# Fitting a minibinder to Very short patch repair endonuclease

A leucine sits among charged side chains on a helix of Very short patch repair endonuclease from Gammaproteobacteria, and the surface around it was the site for this 75-residue minibinder. All structures and outcomes below were computed rather than measured, and real binding may differ.

Target sequence: MAAIKSKNTKPEVAVRSGLHAMGYRYYLHRRSLPGSPDLVFPRRRAVIFVNGCFWHRHNCHLFRWPKTRKKFWFEKIEGNACNDKRNFASLRKDGWRILVIWECALRGKTRFPEEQVILRTADWLEGKCQFEVIQGR

Starting binder: MKKYYMSKRKFRRLRRLIRRAKRGSLPNKRAKRIIRRLEKLAKRFRKKGAKNPKMIRKLYRLLRQLWRLVIKKNQ

Structure prediction before any mutation:
């Protein structure tokens, strides 16, 4: 199985490039925060995770259990999902607003137009919602 | 960071979003004004604006305003 890229993925680049074009500025992959969120907006107390559906065990058509090395992949994928829950809890306890954008919102048969995801993201950034998920249709 | 520009594909998708909003927004005077400004900007953009950061920012600003009024409701 090919190596799974966790940073600077095509969905991540699409989202951050569009936000930058709108005038938003942010930090990338800040290691000092739980989960190293892909985009960090300190003044808005907001973070955005752009998650691969396989790596983070999303319940959608982009996820399938590998047919080989089943124990290894189960432990790896479930570990990632557990880490995600733990990281989100820590971020929320520390007052961070969290947006999760799933790969399936931007790739495959359930995708939205890229610009629609960018606009929805910007709307969330300007609001006060503490936790939101953008995923495929 | 590489300079953002509006590819033909991205522009086509934005025009589709504007048309969808137009179908959903007719009773709302504020939304109609925003749509008219978007249509004027889109015409100028097609001729002049693919790499113009100010025009791209203005286009997205207007689209975000419209999103809050119309597109979000129709999601």
């Amino acid at each position: 199985m090919a190596a799974i890229k966790s940073k600077n993925t095509k969905p991540e680049v699409a989202v951050r490039s569009g936000l930058h074009a709108m005038g938003y500025r942010y930090y990338l992959h800040r290691r000092s925060l739980p989960g190293s969120p892909d985009l960090v907006f300190p003044r808005r107390r907001a973070v955005i995770f752009v998650n691969g559906c396989f790596w983070h065990r999303h319940n959608c058509h982009l996820f399938r259990w590998p047919k080989t090395r089943k124990k290894f992949w189960f432990e790896k994928i479930e570990g990632n999902a557990c880490n995600d829950k733990r990281n989100f809890a820590s971020l929320r306890k520390d007052g961070w607003r969290i947006l999760v954008i799933w790969e399936c919102a931007l790739r495959g048969k359930t995708r939205f137009p890229e610009e629609q995801v960018i606009l929805r993201t910007a709307d969330w950034l300007e609001g006060k919602c503490q936790f939101e998920v953008i995923q495929g249709r | 960071m590489k300079k953002y520009y509006m590819s033909k594909r991205k522009f086509r998708r934005l025009r589709r979003l504007i048309r969808r909003a137009k179908r959903g927004s007719l009773p709302n005077k504020r939304a109609k004004r925003i749509i008219r400004r978007l249509e004027k900007l889109a015409k100028r953009f097609r001729k002049k604006g693919a790499k113009n950061p100010k025009m791209i920012r203005k286009l997205y600003r207007l689209l975000r305003q419209l999103w809050r009024l119309v597109i979000k409701k129709n999601q």

That leucine, target Leu119, shares its helix with Glu114, Glu115, Gln116, Arg120, Ala122, Asp123 and Glu126, while a second target helix supplies the nonpolar Ala21 and Met22. The starting binder laid its helix 3 across this surface, and its helix 1 met Glu114 and Glu115.

## Around target Leu119 and Asp123

Under the binder mutations leucine 17 to lysine and tryptophan 67 to leucine, predicted binding was far worse. Binder Leu17, on helix 1, had grazed target Gln116 and Leu119, while Trp67, on helix 3, had covered those residues plus Arg120 and Asp123. The mutant could not be placed reliably. Either a charge near a nonpolar patch or the loss of a broad ring could have been responsible.

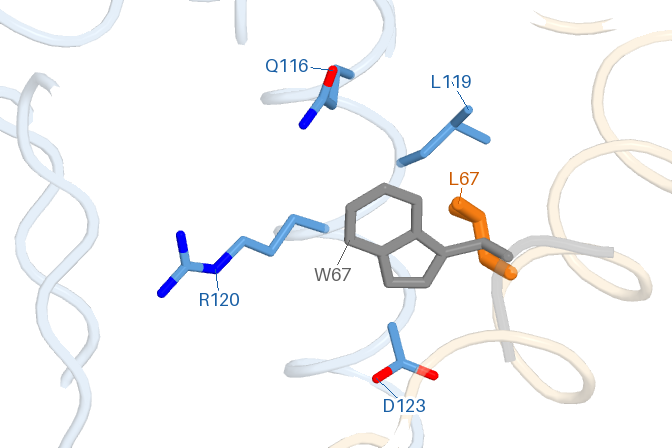
Tryptophan 67 (gray) to leucine (orange), overlaid on the earlier pose, with target Gln116, Leu119, Arg120 and Asp123 in blue. Each close-up shows one of several predicted models, with close polar atoms joined by dashes; the text counts only contacts that most of the models share.

Adding tryptophan 67 to tyrosine and glutamine 75 to glutamate to the starting binder was expected to make binding much tighter. Tyr67 still lay against target Leu119, Arg120 and Asp123 but left Gln116, which binder Ile71 now touched. At the binder's C-terminus, Gln75 had simply rested on target Arg120, whereas Glu75 formed a salt bridge with it and a hydrogen bond to Gln116.

Pairing an acid with that arginine plausibly helped, though neither mutation was tested alone. The gain came despite binder Lys10 losing its salt bridge to target Glu114, and binder Tyr4 leaving target Ser17 and Ala21. Both mutations were carried forward in the current lead.

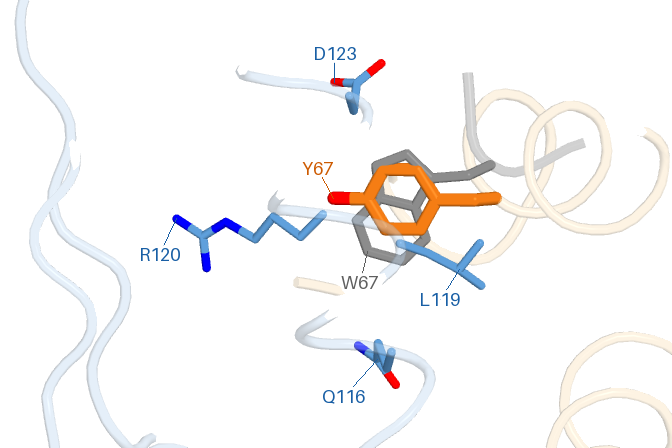
Tryptophan 67 to tyrosine, with target Gln116, Leu119, Arg120 and Asp123.

For predicted binding, lysine 72 to leucine was very harmful. This helix 3 lysine had formed a salt bridge with target Asp123, and no dependable complex emerged without it. Leucine offers a carboxylate neither charge nor hydrogen bonds, which likely explained the loss.

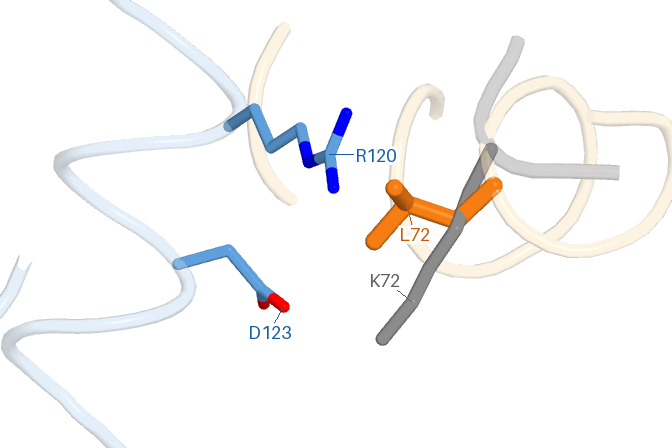
Lysine 72 to leucine, with target Arg120 and Asp123.

Under tyrosine 67 to histidine, modelled binding was far worse. The binder's tyrosine had spanned target Leu119, Arg120 and Asp123, while the mutant's position was uncertain. Aromaticity alone apparently did not suffice, since histidine's smaller, more polar ring offers less surface for covering a leucine.

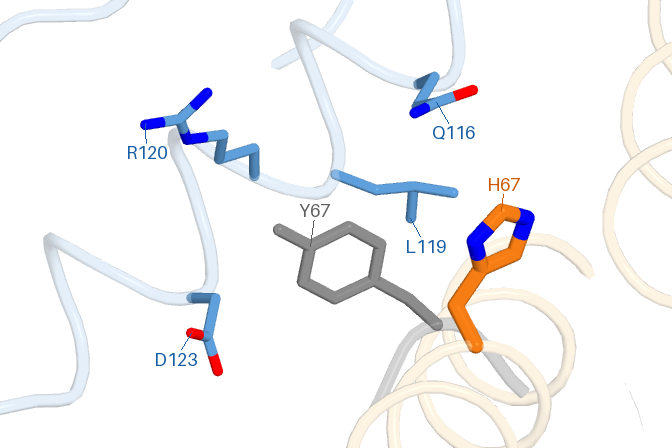
Tyrosine 67 to histidine, overlaid on the earlier pose beside target Gln116, Leu119, Arg120 and Asp123.

Changing arginine 64 to glutamate was expected to make binding much weaker. From helix 3, Arg64 had leaned on target Met22 and Glu126, and the mutant found no convincing fit. A carboxylate here was probably repelled by the target's Asp123 and Glu126, besides being a poor partner for methionine.

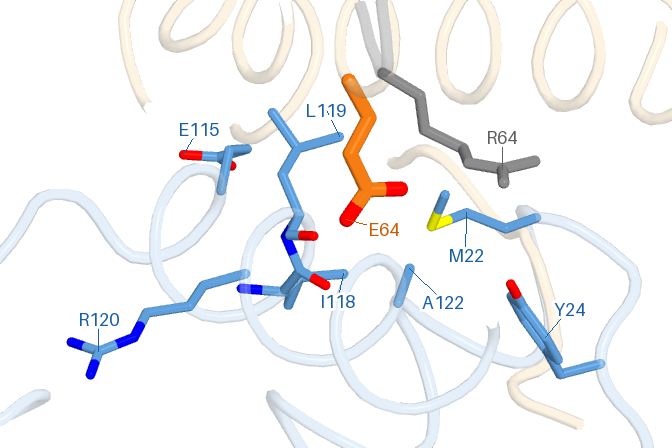
Arginine 64 to glutamate, overlaid on the earlier pose near target residues including Met22, Leu119 and Ala122.

For computed binding, lysine 72 to histidine was highly damaging. The salt bridge to target Asp123 disappeared, and His72 made no lasting contact. Histidine is shorter than lysine and mostly neutral, so this result, like the leucine one, suggested a need for positive charge with enough reach.

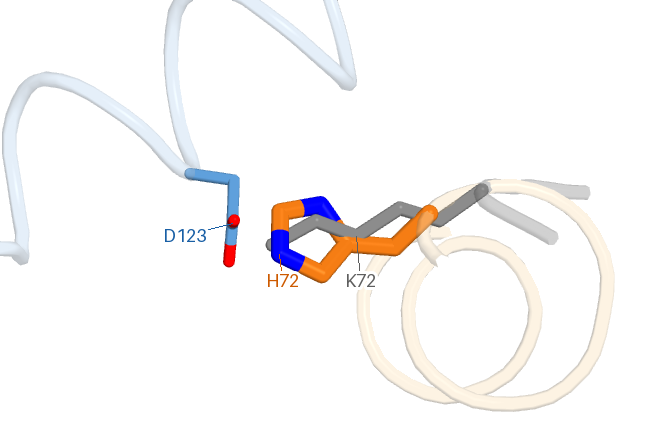
Lysine 72 to histidine, with target Asp123.

## The binder's ends and the nonpolar patch

Under tyrosine 4 to phenylalanine and glutamate 75 to threonine, predicted binding was much poorer. Tyr4, in the binder's N-terminal loop, had rested on target His20, but Phe4 held no stable contact. At the other end, Thr75 only brushed target Gln116, giving up the hydrogen bond and the Arg120 salt bridge. Either end could have contributed.

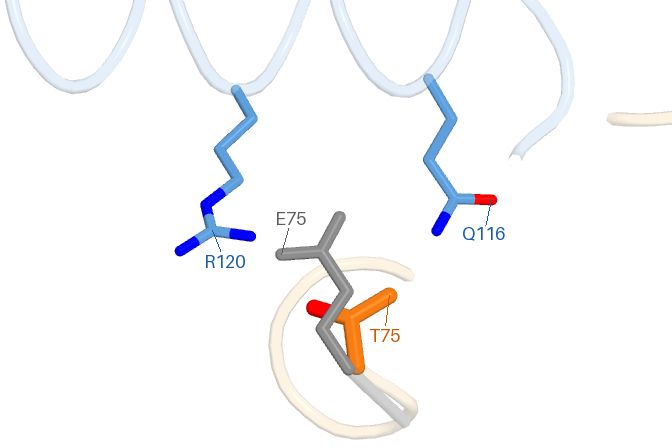
Glutamate 75 to threonine, with target Gln116 and Arg120.

Mutating tyrosine 60 to isoleucine was expected to weaken binding greatly. This helix 3 ring had lain over target Ala21 and Met22, and the mutant had no trustworthy placement. Isoleucine is nonpolar too, but its short, branched shape presumably could not cover the patch as a flat ring did.

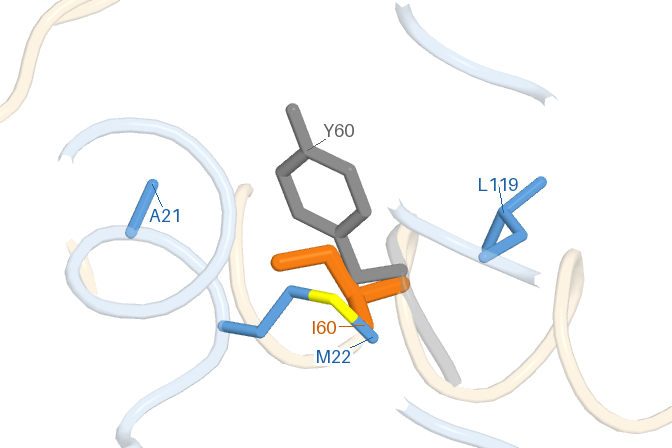
Tyrosine 60 to isoleucine, overlaid on the earlier pose beside target Ala21, Met22 and Leu119.

For modelled binding, tyrosine 4 to phenylalanine with tyrosine 60 to aspartate was very harmful. Binder Tyr4 had touched target His20, and Tyr60 had covered target Ala21 and Met22, but now no reliable complex formed. Putting aspartate against nonpolar residues would likely be costly, although its effect was not separated from that of Phe4.

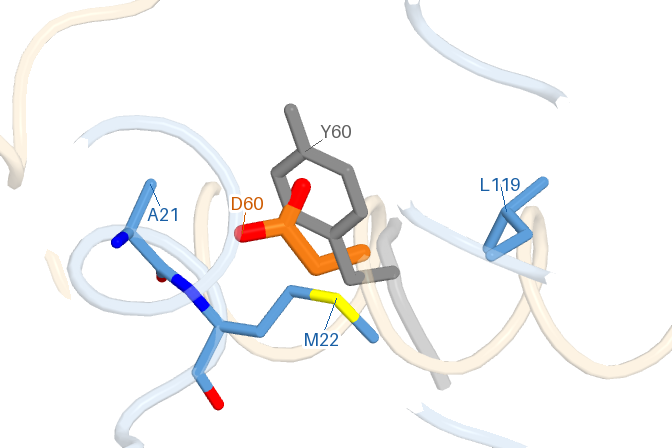
Tyrosine 60 to aspartate, overlaid on the earlier pose beside target Ala21, Met22 and Leu119.

Under leucine 17 to isoleucine and leucine 63 to tyrosine, computed binding was far worse. Binder Leu17 had sat against target Glu115 and Gln116, whereas Ile17 only skimmed Leu119. On helix 3, Tyr63 kept its predecessor's contact with target Leu119.

Elsewhere, binder Arg20 gained a hydrogen bond to target Gln116 and binder Ile56 met target Ala21, but Ile71 left Gln116 and Glu75 lost its salt bridge. The altered shapes may have shifted the binder at the expense of its C-terminal end.

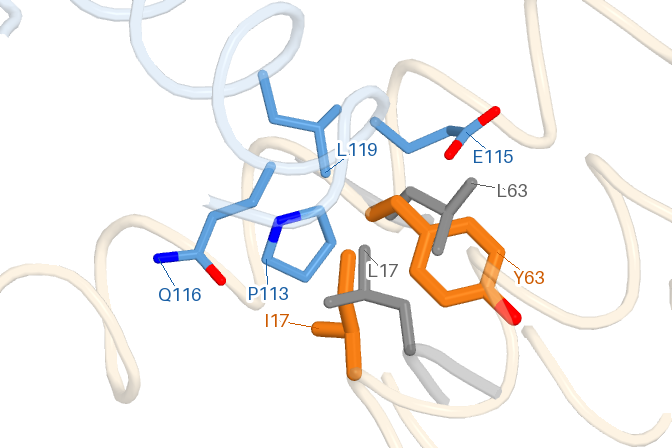
Leucine 17 to isoleucine and leucine 63 to tyrosine, with target Pro113, Glu115, Gln116 and Leu119.

## Along helix 3 to the C-terminus

Changing lysine 58 to glutamate was expected to leave binding about the same. Neither side chain made steady contact with the target from this helix 3 position, which probably explained why a full charge reversal mattered so little. The mutation was not kept.

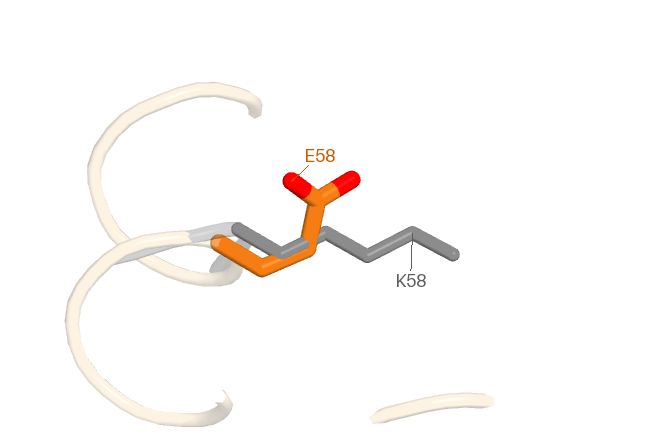
Lysine 58 to glutamate, with no target residue close enough to draw.

For predicted binding, glutamate 75 to lysine was severely harmful. Lys75 kept neither the hydrogen bond to target Gln116 nor the salt bridge to Arg120. Binder Ile71 also came off target Gln116, and binder Arg64 off target Glu126. This single mutation showed that position 75 mattered to the prediction, plausibly because attraction to the arginine became repulsion.

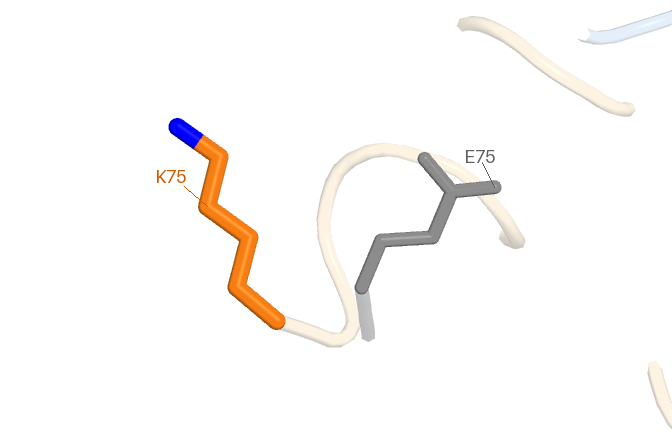
Glutamate 75 to lysine, with the earlier binder overlaid on the new pose and no target residue near enough to draw.

Under lysine 72 to serine and glutamate 75 to glutamine, modelled binding was much worse. Ser72 did not hold target Asp123, and Gln75 hydrogen bonded to target Arg120 in place of glutamate's interactions. Binder Lys10 regained target Glu114 and binder Ile56 reached target Ala21, but these gains apparently could not offset the lost charge pairs.

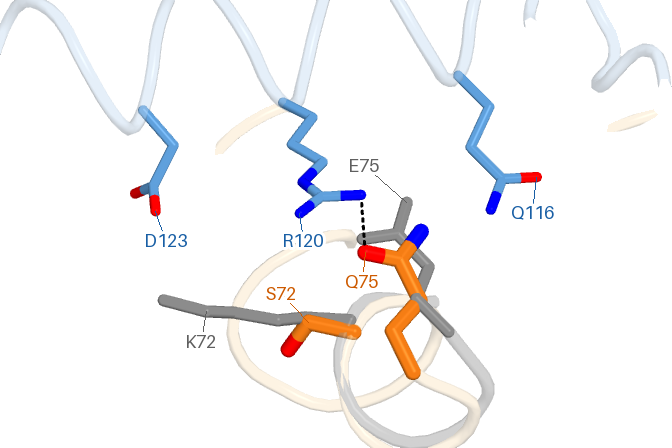
Glutamate 75 to glutamine and lysine 72 to serine, with target Gln116, Arg120 and Asp123.

Adding asparagine 74 to lysine and glutamate 75 to methionine was expected to make binding weaker. Position 74, at the end of helix 3, had no persistent target contact before or after. Met75 lay along target Phe112, Gln116 and Arg120, and binder Tyr4 returned to target Ser17 and Ala21. That packing may have partly compensated for the missing polar bonds.

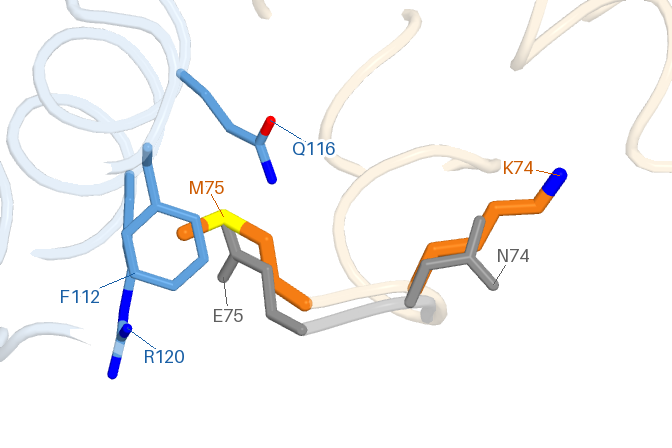
Glutamate 75 to methionine and asparagine 74 to lysine, with target Phe112, Gln116 and Arg120.

For computed binding, tyrosine 60 to methionine with glutamate 75 to threonine was harmful. Met60 kept target Met22 but lost Ala21, and Thr75 again only grazed Gln116. Binder Arg13 lost its salt bridge to target Glu114 and its packing against Glu115, and Ile71 left Gln116, while binder Tyr4 settled on target Ser17, Gly18 and Ala21. The drop was milder than with isoleucine 60, hinting that flexible methionine stood in better for the ring.

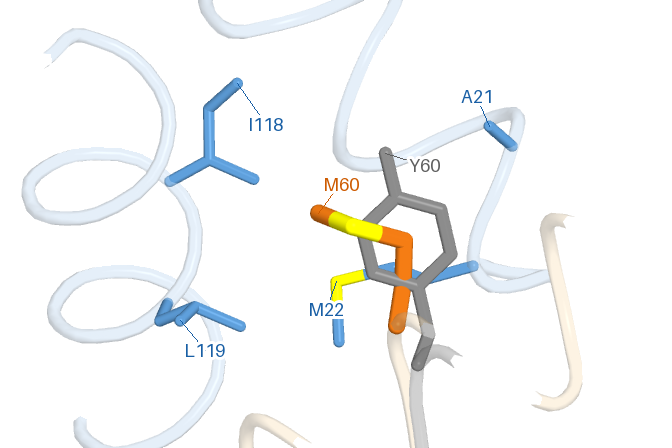
Tyrosine 60 to methionine, with target Ala21, Met22, Ile118 and Leu119.

## Across the faces of helices 1 and 3

Under leucine 63 to isoleucine, predicted binding was far worse. Binder Leu63 had nestled against target Leu119, and the mutant could not be positioned with confidence. The two isomers are equal in size, so shape was the likely issue: isoleucine branches next to the backbone, which changes its packing and suits a helix less well.

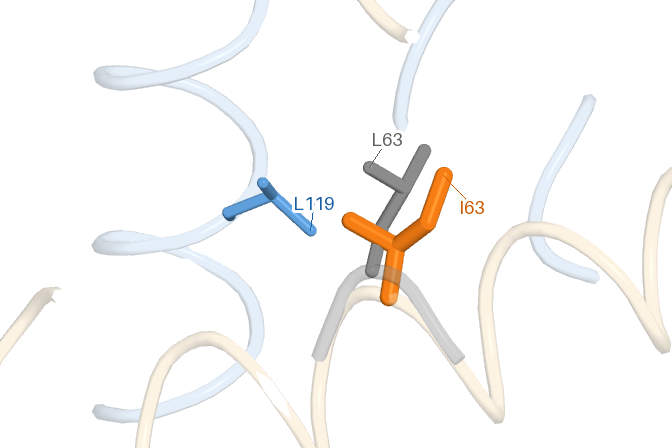
Leucine 63 to isoleucine, with target Leu119.

Introducing arginine 13 to lysine and arginine 68 to phenylalanine was expected to weaken binding sharply. Arg13, on helix 1, had formed salt bridges with target Glu114 and Glu115, as had Arg68, on helix 3, with target Asp123. No credible arrangement remained. Lysine may bridge neighbouring acids less well, and phenylalanine has no charge to offer, but their effects could not be separated.

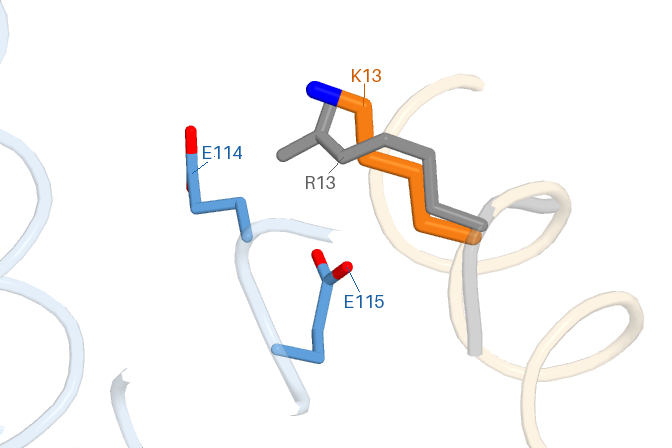
Arginine 13 to lysine, overlaid on the earlier pose beside target Glu114 and Glu115.

For modelled binding, isoleucine 56 to tyrosine with glutamate 75 to tyrosine was very harmful. Ile56, on helix 3, had just reached target Ala21, while Glu75 had held target Gln116 and Arg120. The mutant's placement was too uncertain to reveal a cause, though losing the acid and crowding at position 56 were both plausible.

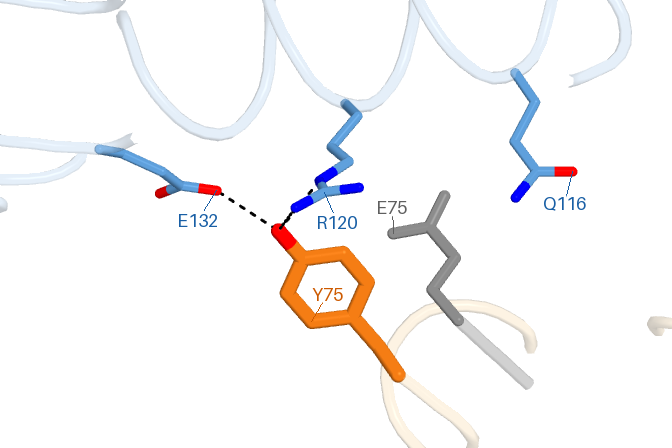
Glutamate 75 to tyrosine, with target Gln116, Arg120 and Glu132.

Under arginine 64 to leucine, predicted binding was better. Where arginine had touched target Met22 and Glu126, leucine fitted among Met22, Leu119, Ala122 and Asp123. Arginine had made no salt bridge here and probably served mainly through its hydrocarbon stem. Together with the glutamate result, this suggested a largely nonpolar hollow despite the nearby acids. The mutation was kept.

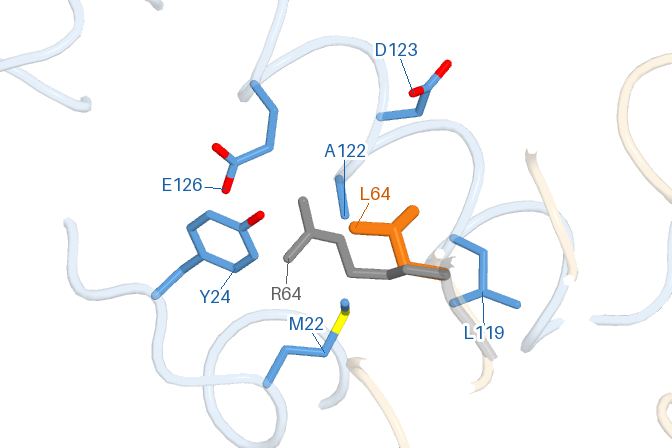
Arginine 64 to leucine, with target Met22, Tyr24, Leu119, Ala122, Asp123 and Glu126.

## The interface as a whole

The best design combined arginine 64 to leucine, tryptophan 67 to tyrosine and glutamine 75 to glutamate, and its predicted binding was far better than the starting binder's.

Final binder: MKKYYMSKRKFRRLRRLIRRAKRGSLPNKRAKRIIRRLEKLAKRFRKKGAKNPKMIRKLYRLLLQLYRLVIKKNE

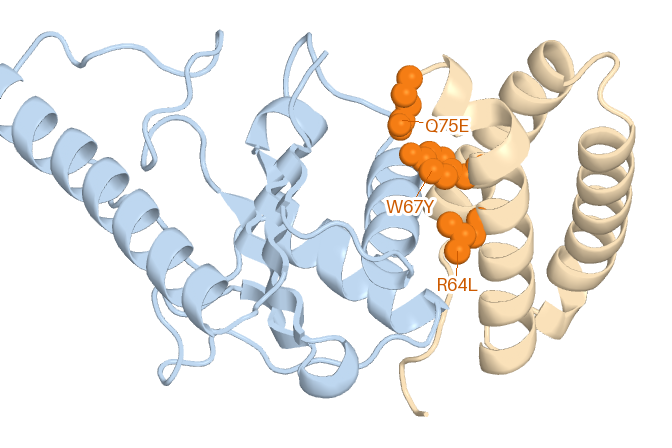
The final complex, with the target in pale blue, the binder in pale orange and the side chains changed from the start as orange spheres.

The predictions favored a closely fitted nonpolar strip on binder helix 3: Tyr60 over target Ala21 and Met22, Leu63 against target Leu119, Leu64 between the two target helices, and a large ring, here Tyr67, across target Leu119, Arg120 and Asp123. Binder Ile56 and Ile71 extended the strip at either end.

Around it, they favored complementary charges, most clearly binder Lys72 for target Asp123 and binder Glu75 for target Arg120 and Gln116. The confidently modelled final complex also paired binder Arg13 with target Glu114 and Glu115, Arg68 with Asp123, and Arg61 with Glu126, though none of these arginines was tested alone.

The predictions argued against smaller side chains at binder positions 60 and 67, isoleucine at 63, an acid at 64, and removing or reversing the charges that faced target Asp123 and Arg120.